# Variants of a nanobody against 8-oxo-dGTP diphosphatase

The target was 8-oxo-dGTP diphosphatase from Francisellaceae.

Target sequence: MIKASIGIILNEERSKVYLSLRQAHQTYSGFWEFPGGKVEENESYEECIKREIFEEVGIIAQELELLEKKDYINKYNIHIFLEFYLITKYEGLPKAKEGQKLKLVNIYDLNKYNILPASESVIEKLIKLNKQI

Starting nanobody, numbered sequentially along the chain: EVQLQESGGGLVQAGGSLRLSCAASGRTSGISYMGWFRQAPGKEREFVAEIRLKRGSTYYADSVKGRFTISRDNAKNTVYLQMNSLKPEDTAVYYCAAWGTWDFEPDYWGQGTQVTVSS

Folding the sequences together gives this model.
Amino acid sequence: MIKASIGIILNEERSKVYLSLRQAHQTYSGFWEFPGGKVEENESYEECIKREIFEEVGIIAQELELLEKKDYINKYNIHIFLEFYLITKYEGLPKAKEGQKLKLVNIYDLNKYNILPASESVIEKLIKLNKQI
Amino acid sequence: EVQLQESGGGLVQAGGSLRLSCAASGRTSGISYMGWFRQAPGKEREFVAEIRLKRGSTYYADSVKGRFTISRDNAKNTVYLQMNSLKPEDTAVYYCAAWGTWDFEPDYWGQGTQVTVSS
Repeated sequence: MIKASIGIILNEERSKVYLSLRQAHQTYSGFWEFPGGKVEENESYEECIKREIFEEVGIIAQELELLEKKDYINKYNIHIFLEFYLITKYEGLPKAKEGQKLKLVNIYDLNKYNILPASESVIEKLIKLNKQI
Repeated sequence: EVQLQESGGGLVQAGGSLRLSCAASGRTSGISYMGWFRQAPGKEREFVAEIRLKRGSTYYADSVKGRFTISRDNAKNTVYLQMNSLKPEDTAVYYCAAWGTWDFEPDYWGQGTQVTVSS
């Protein structure tokens, strides 16, 4: 069973999120994505996203909130069990540690971006949550 | 920038064995996974096996579990697919693939090697 954990890094005001642009050599080049990775053996979804966020953007996540669980089926008919976390408190300043472009985007503008298919469903949830603020 | 070259394909009788190799060259630092996909005539390309290069952990499609073994030689930037107990249903072009992320959306593909299993 393949498990992956995705992190949605909010700014302090919780009005914006960090996105990474997929690089020219990657499938879906030119699409935007949230940080994430495969859950390793004997690792929780939360441990996974804390590790991946540190590796990819250089922050130490302190407070996480589960936003969505989903069974995603890719174009090769592979089931990937996803958990999406809001990263609401962290140490450090997000920066691109893997050569990708990192951008802080207003949540209301997310519909203007080509987001990876696996992450599309959380856009509506993020917009709804932001309206409660 | 990453090039993948398969070898080892061919004709084999049902019940036989074959070993595929895939050598990676170029800028391999961004690759975390390598694996194999296959495509039979008239069918969609399907996943066969993966290996995580750093840790050696493996994952297999149900149709090949117990018969196929993926392995790596990191010094040669090469992965292998040992195919045992071959069936006519395993006949396909086998593609090596490489990717850096969890979504199984390969960034690089080899040109493919034909495997034909005769009854």

Nothing was measured at the bench: all structures and effects on binding were predictions.

## S32K

The first mutant, S32K in CDR1, ranked better than the starting design and became the parent for the next change. Serine had made no lasting contact, whereas lysine formed salt bridges with target E52, E56 and E98. Its length and positive charge probably suited this acidic cluster.

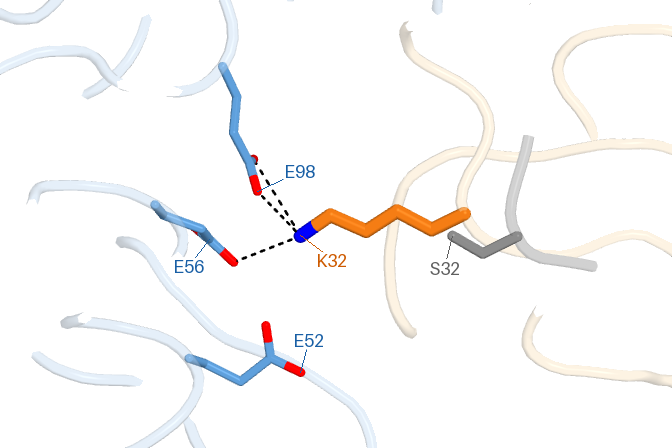
S32K near target E52, E56 and E98, with the old side chain gray, the new one orange and target residues blue. Dashes in these pictures mark polar contacts in a single prediction; a bond that most other predictions lack is treated as absent in the text.

## Y108F

Y108F in CDR3 scored level with the parent and was set aside. Either ring lay against target H25, suggesting that the hydroxyl contributed little.

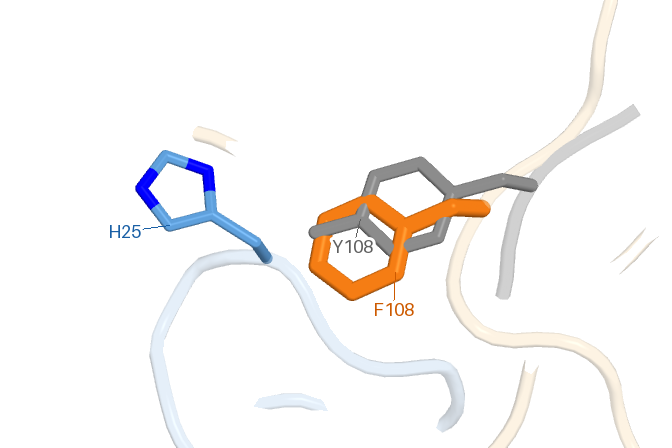
Y108F beside target H25.

## P106N

P106N in CDR3 was predicted to destabilize the complex and was dropped. Asparagine kept the backbone hydrogen bond to target T27 but lost proline's packing against target Y76. Binder D103 lost its salt bridge to target R22, while binder F104 lost a backbone hydrogen bond to target N74 and gained contact with target I80. A polar side chain may have fitted this position poorly.

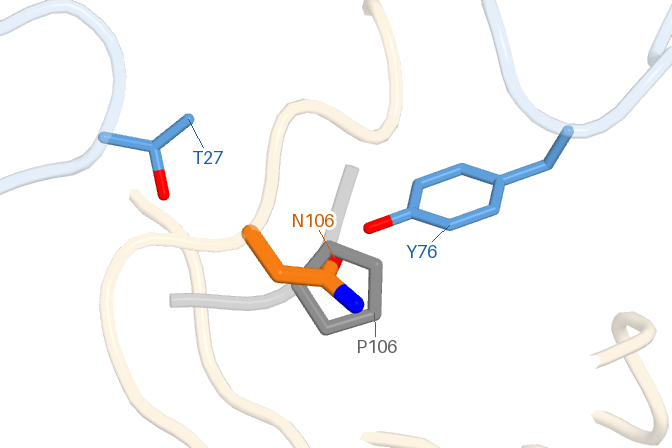
P106N with target T27 and Y76.

## Y59V

Y59V in CDR2 was predicted to be tolerated, without displacing the parent. Valine gave up tyrosine's packing and hydrogen bond with target M1 but still touched target I2, and binder F104 picked up target I80. The M1 contacts appeared dispensable.

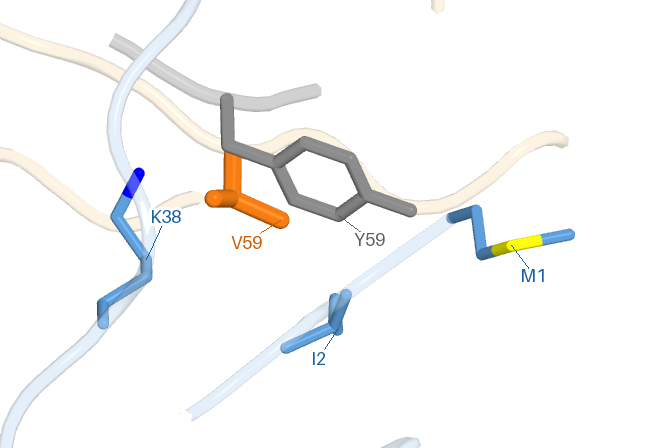
Y59V near target M1, I2 and K38.

## E105L

The CDR3 change E105L was expected to help and was carried forward. Glutamate had rested against target T27, N74 and K75; leucine kept the T27 and K75 packing and reached target Y28 and Y76. A nonpolar side chain probably suited these aromatic neighbors, enough to offset losses that included backbone hydrogen bonds to target M1, T27 and N74.

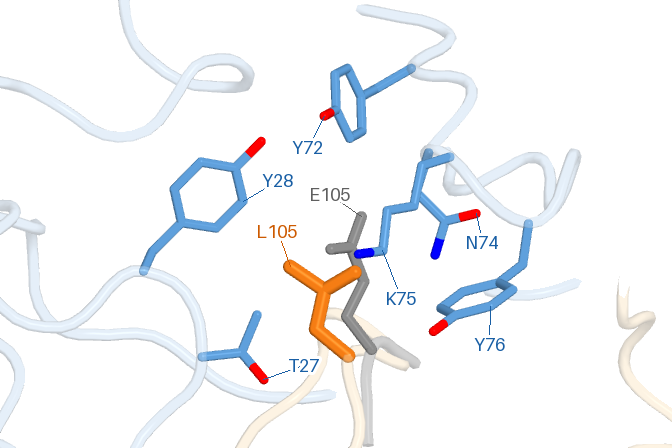
E105L among target T27, Y28, N74, K75 and Y76.

## Y59V again

Repeated on the new parent, Y59V again made no appreciable difference and was not kept. As before, valine lost target M1 and held on to target I2.

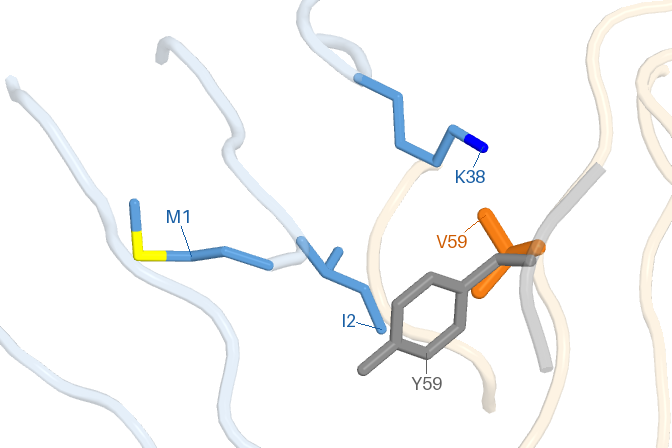
Y59V with target M1, I2 and K38.

## Y59R

Y59R scored far below the parent and was discarded. Arginine still touched target I2 and traded packing against target M1 for a hydrogen bond to its backbone. Despite new contacts elsewhere, binder W102 lost its packing against target K38 and I80, and binder R55 its packing against target E40. A positive charge near target K38 may have unsettled the surrounding interface.

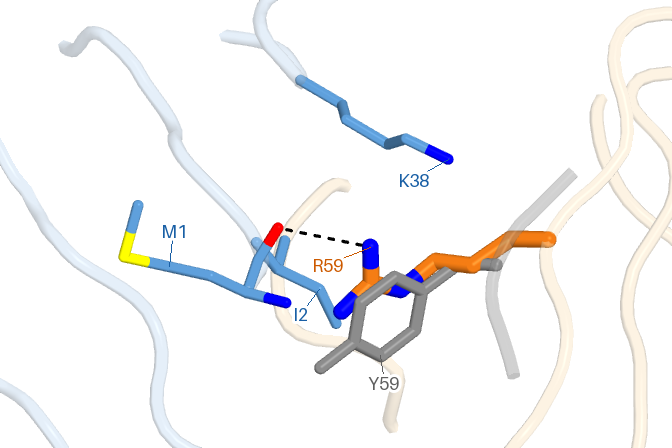
Y59R near target M1, I2 and K38.

## P106I

P106I was predicted to stabilize the complex and joined the parent. Isoleucine kept the backbone hydrogen bond to target T27, while binder F104 gained target Y76 and I80, and binder L105 exchanged target K75 for L116. Binder D103 lost its bonds to target R22 and N74.

Both isoleucine and asparagine had sacrificed proline's Y76 contact and the R22 salt bridge, so those losses could not explain their opposite outcomes. Isoleucine may instead have helped its nonpolar loop neighbors settle against the target.

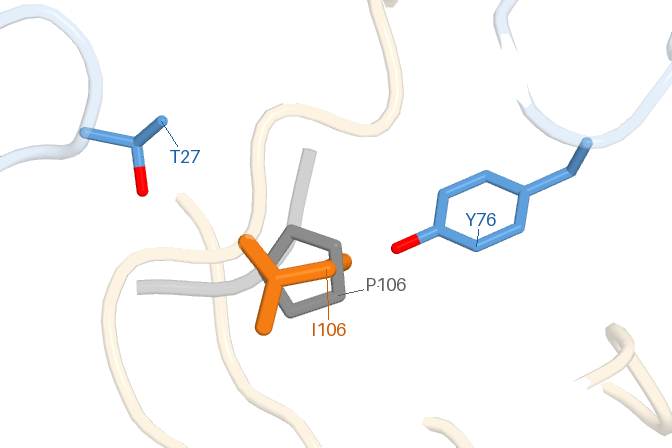
P106I with target T27 and Y76.

## R52N

The CDR2 mutant R52N ranked better and became the parent. Arginine had formed salt bridges with target E40, E52 and E55 but lay close to the like charge of target R51; asparagine only grazed E40. Relief of that repulsion may have mattered, although the contacts alone did not explain why it would outweigh the lost bridges.

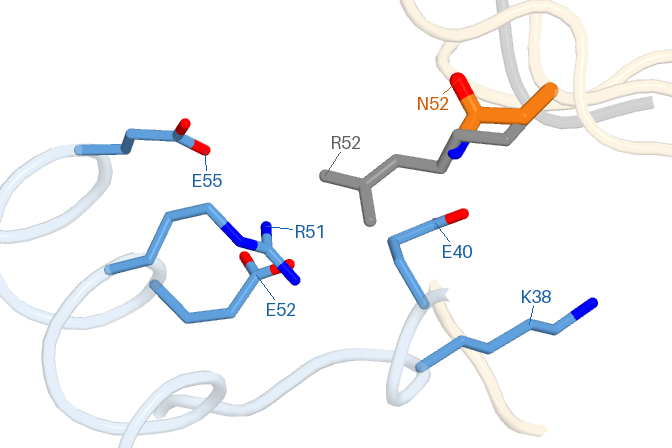
R52N among target K38, E40, R51, E52 and E55.

## Y59I

Y59I was expected neither to help nor to hurt, and the parent stood. Isoleucine preserved the contact with target I2 and added target K38, while binder I106 reached target Y76. The extra packing brought no evident benefit.

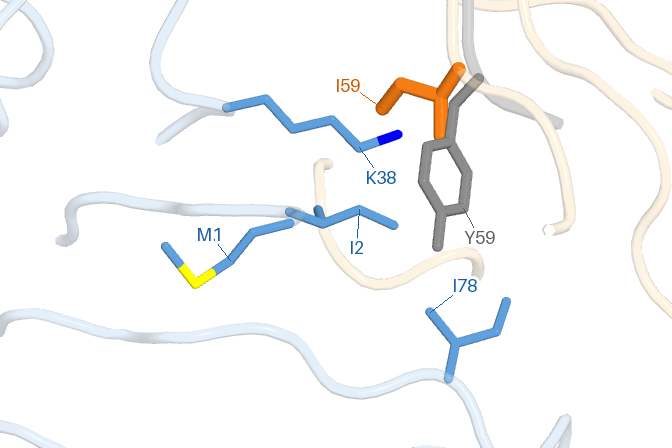
Y59I near target M1, I2, K38 and I78.

## K32H

K32H ranked alongside the parent, which kept its lysine. In this background, lysine's only salt bridge was to target E98, and histidine replaced it with a hydrogen bond. Either link to that carboxylate apparently sufficed.

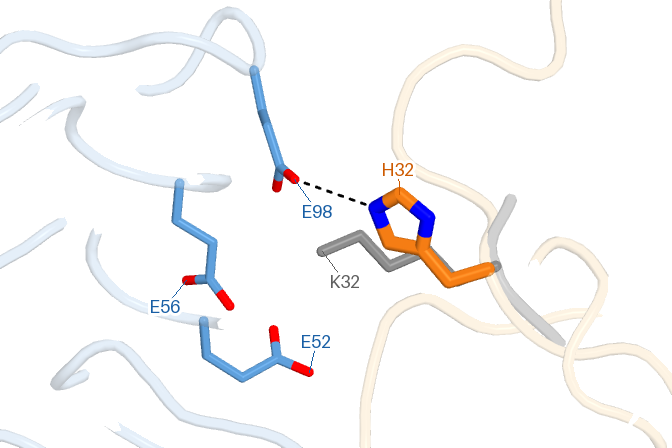
K32H with target E52, E56 and E98.

## R55Q

R55Q in CDR2 was predicted to be damaging and was not adopted. Glutamine still lay against target E40 but lost the salt bridge to target E55 and the packing against target R51. Here, unlike at binder position 52, arginine's contacts seemed worth the cost of a nearby like charge.

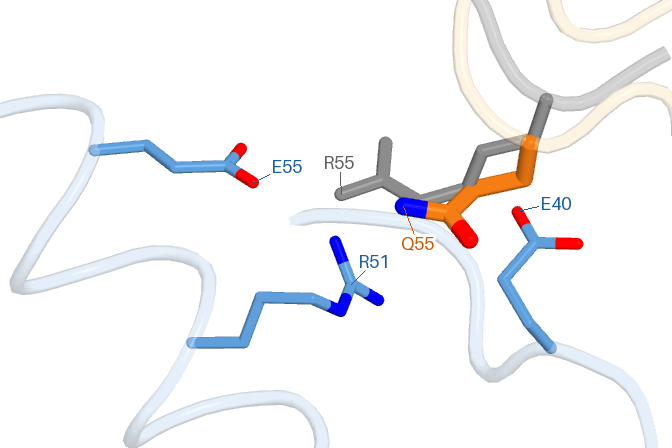
R55Q beside target E40, R51 and E55.

## E50D

The CDR2 change E50D was predicted to be neutral, so glutamate stayed. The shorter acid retained the salt bridge to target K38, suggesting some latitude in reach.

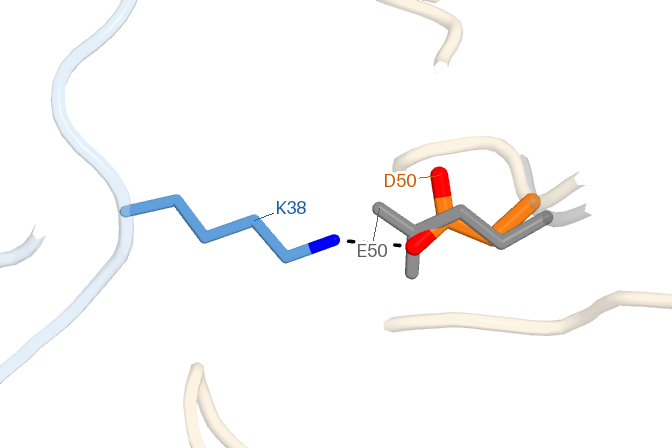
E50D beside target K38.

## Y59M

Y59M scored below the parent and was dropped. Methionine touched target I2 just as tyrosine had, so the contacts offered no explanation. Like arginine, it is long and flexible, and it may have been costlier to hold in place than tyrosine, valine or isoleucine.

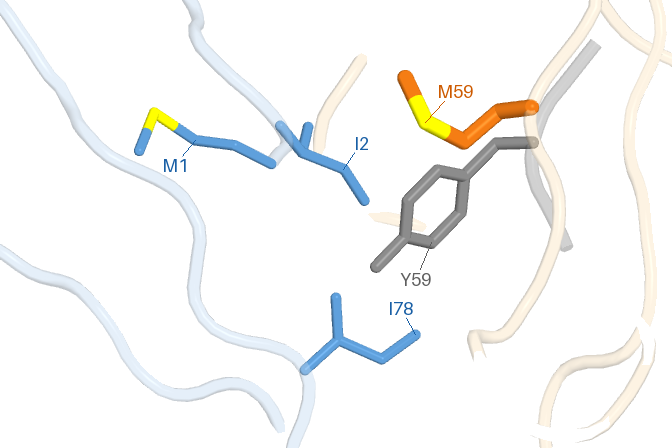
Y59M near target M1, I2 and I78.

## F104Y

With F104Y in CDR3, the ranking was essentially unchanged, and phenylalanine remained. Tyrosine kept the packing against target I2, K38, I78 and I80 and added a hydrogen bond to K38. It lost target Y76, which binder I106 picked up. The aromatic ring seemed to do most of the work.

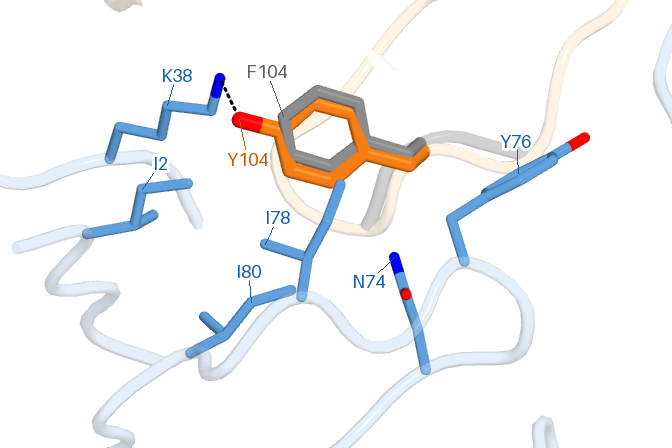
F104Y among target I2, K38, Y76, I78 and I80.

## K32Y

K32Y was expected to hurt and was rejected. Tyrosine scarcely reached target E98, lysine's salt-bridge partner, and binder W102 lost contact with target G36. Like serine, it made no firm polar link to the acidic cluster, which probably set both apart from lysine and histidine.

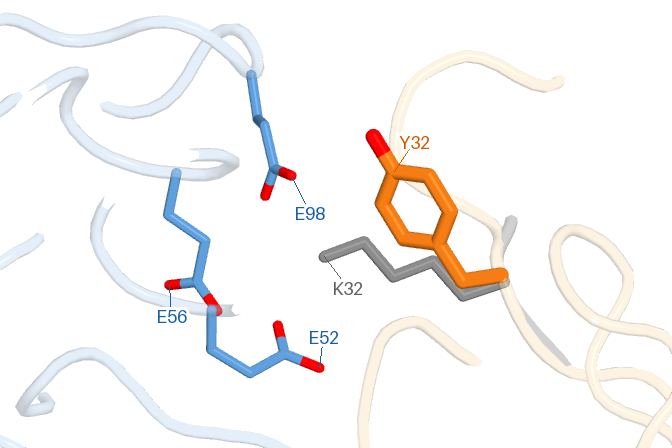
K32Y with target E52, E56 and E98.

## The resulting design

The best design combined S32K+R52N+E105L+P106I. It ranked far better than the start, and its interface was predicted with confidence.

Final sequence: EVQLQESGGGLVQAGGSLRLSCAASGRTSGIKYMGWFRQAPGKEREFVAEINLKRGSTYYADSVKGRFTISRDNAKNTVYLQMNSLKPEDTAVYYCAAWGTWDFLIDYWGQGTQVTVSS

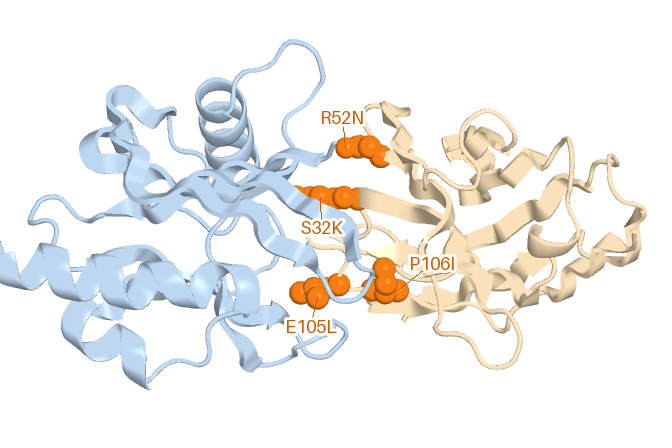
The whole final complex, with the target pale blue, the binder pale orange and side chains that differ from the start as orange spheres.

## What the target wanted from a binder

The predictions favored a nonpolar CDR3 core. Binder W102 lay against target A4, I6, G36 to K38, I80, L82 and A118, although it was never varied. Binder position 104 accepted phenylalanine or tyrosine, leucine at 105 suited the surface around target Y28, and isoleucine was preferred at 106. Framework F37 and F47, also untested, covered target Y76 and I78.

Around that core, the predictions favored selected polar partners: lysine or histidine at binder 32 for target E98, either acid at binder 50 for target K38, and arginine at binder 55 for target E55. Neutral asparagine outranked arginine at binder 52, near target R51, while tyrosine, valine or isoleucine served at binder 59, against target I2.

On the binder, the choices to avoid were serine or tyrosine at 32, glutamine at 55, asparagine at 106 and long, flexible side chains at 59, where arginine was predicted to be especially damaging.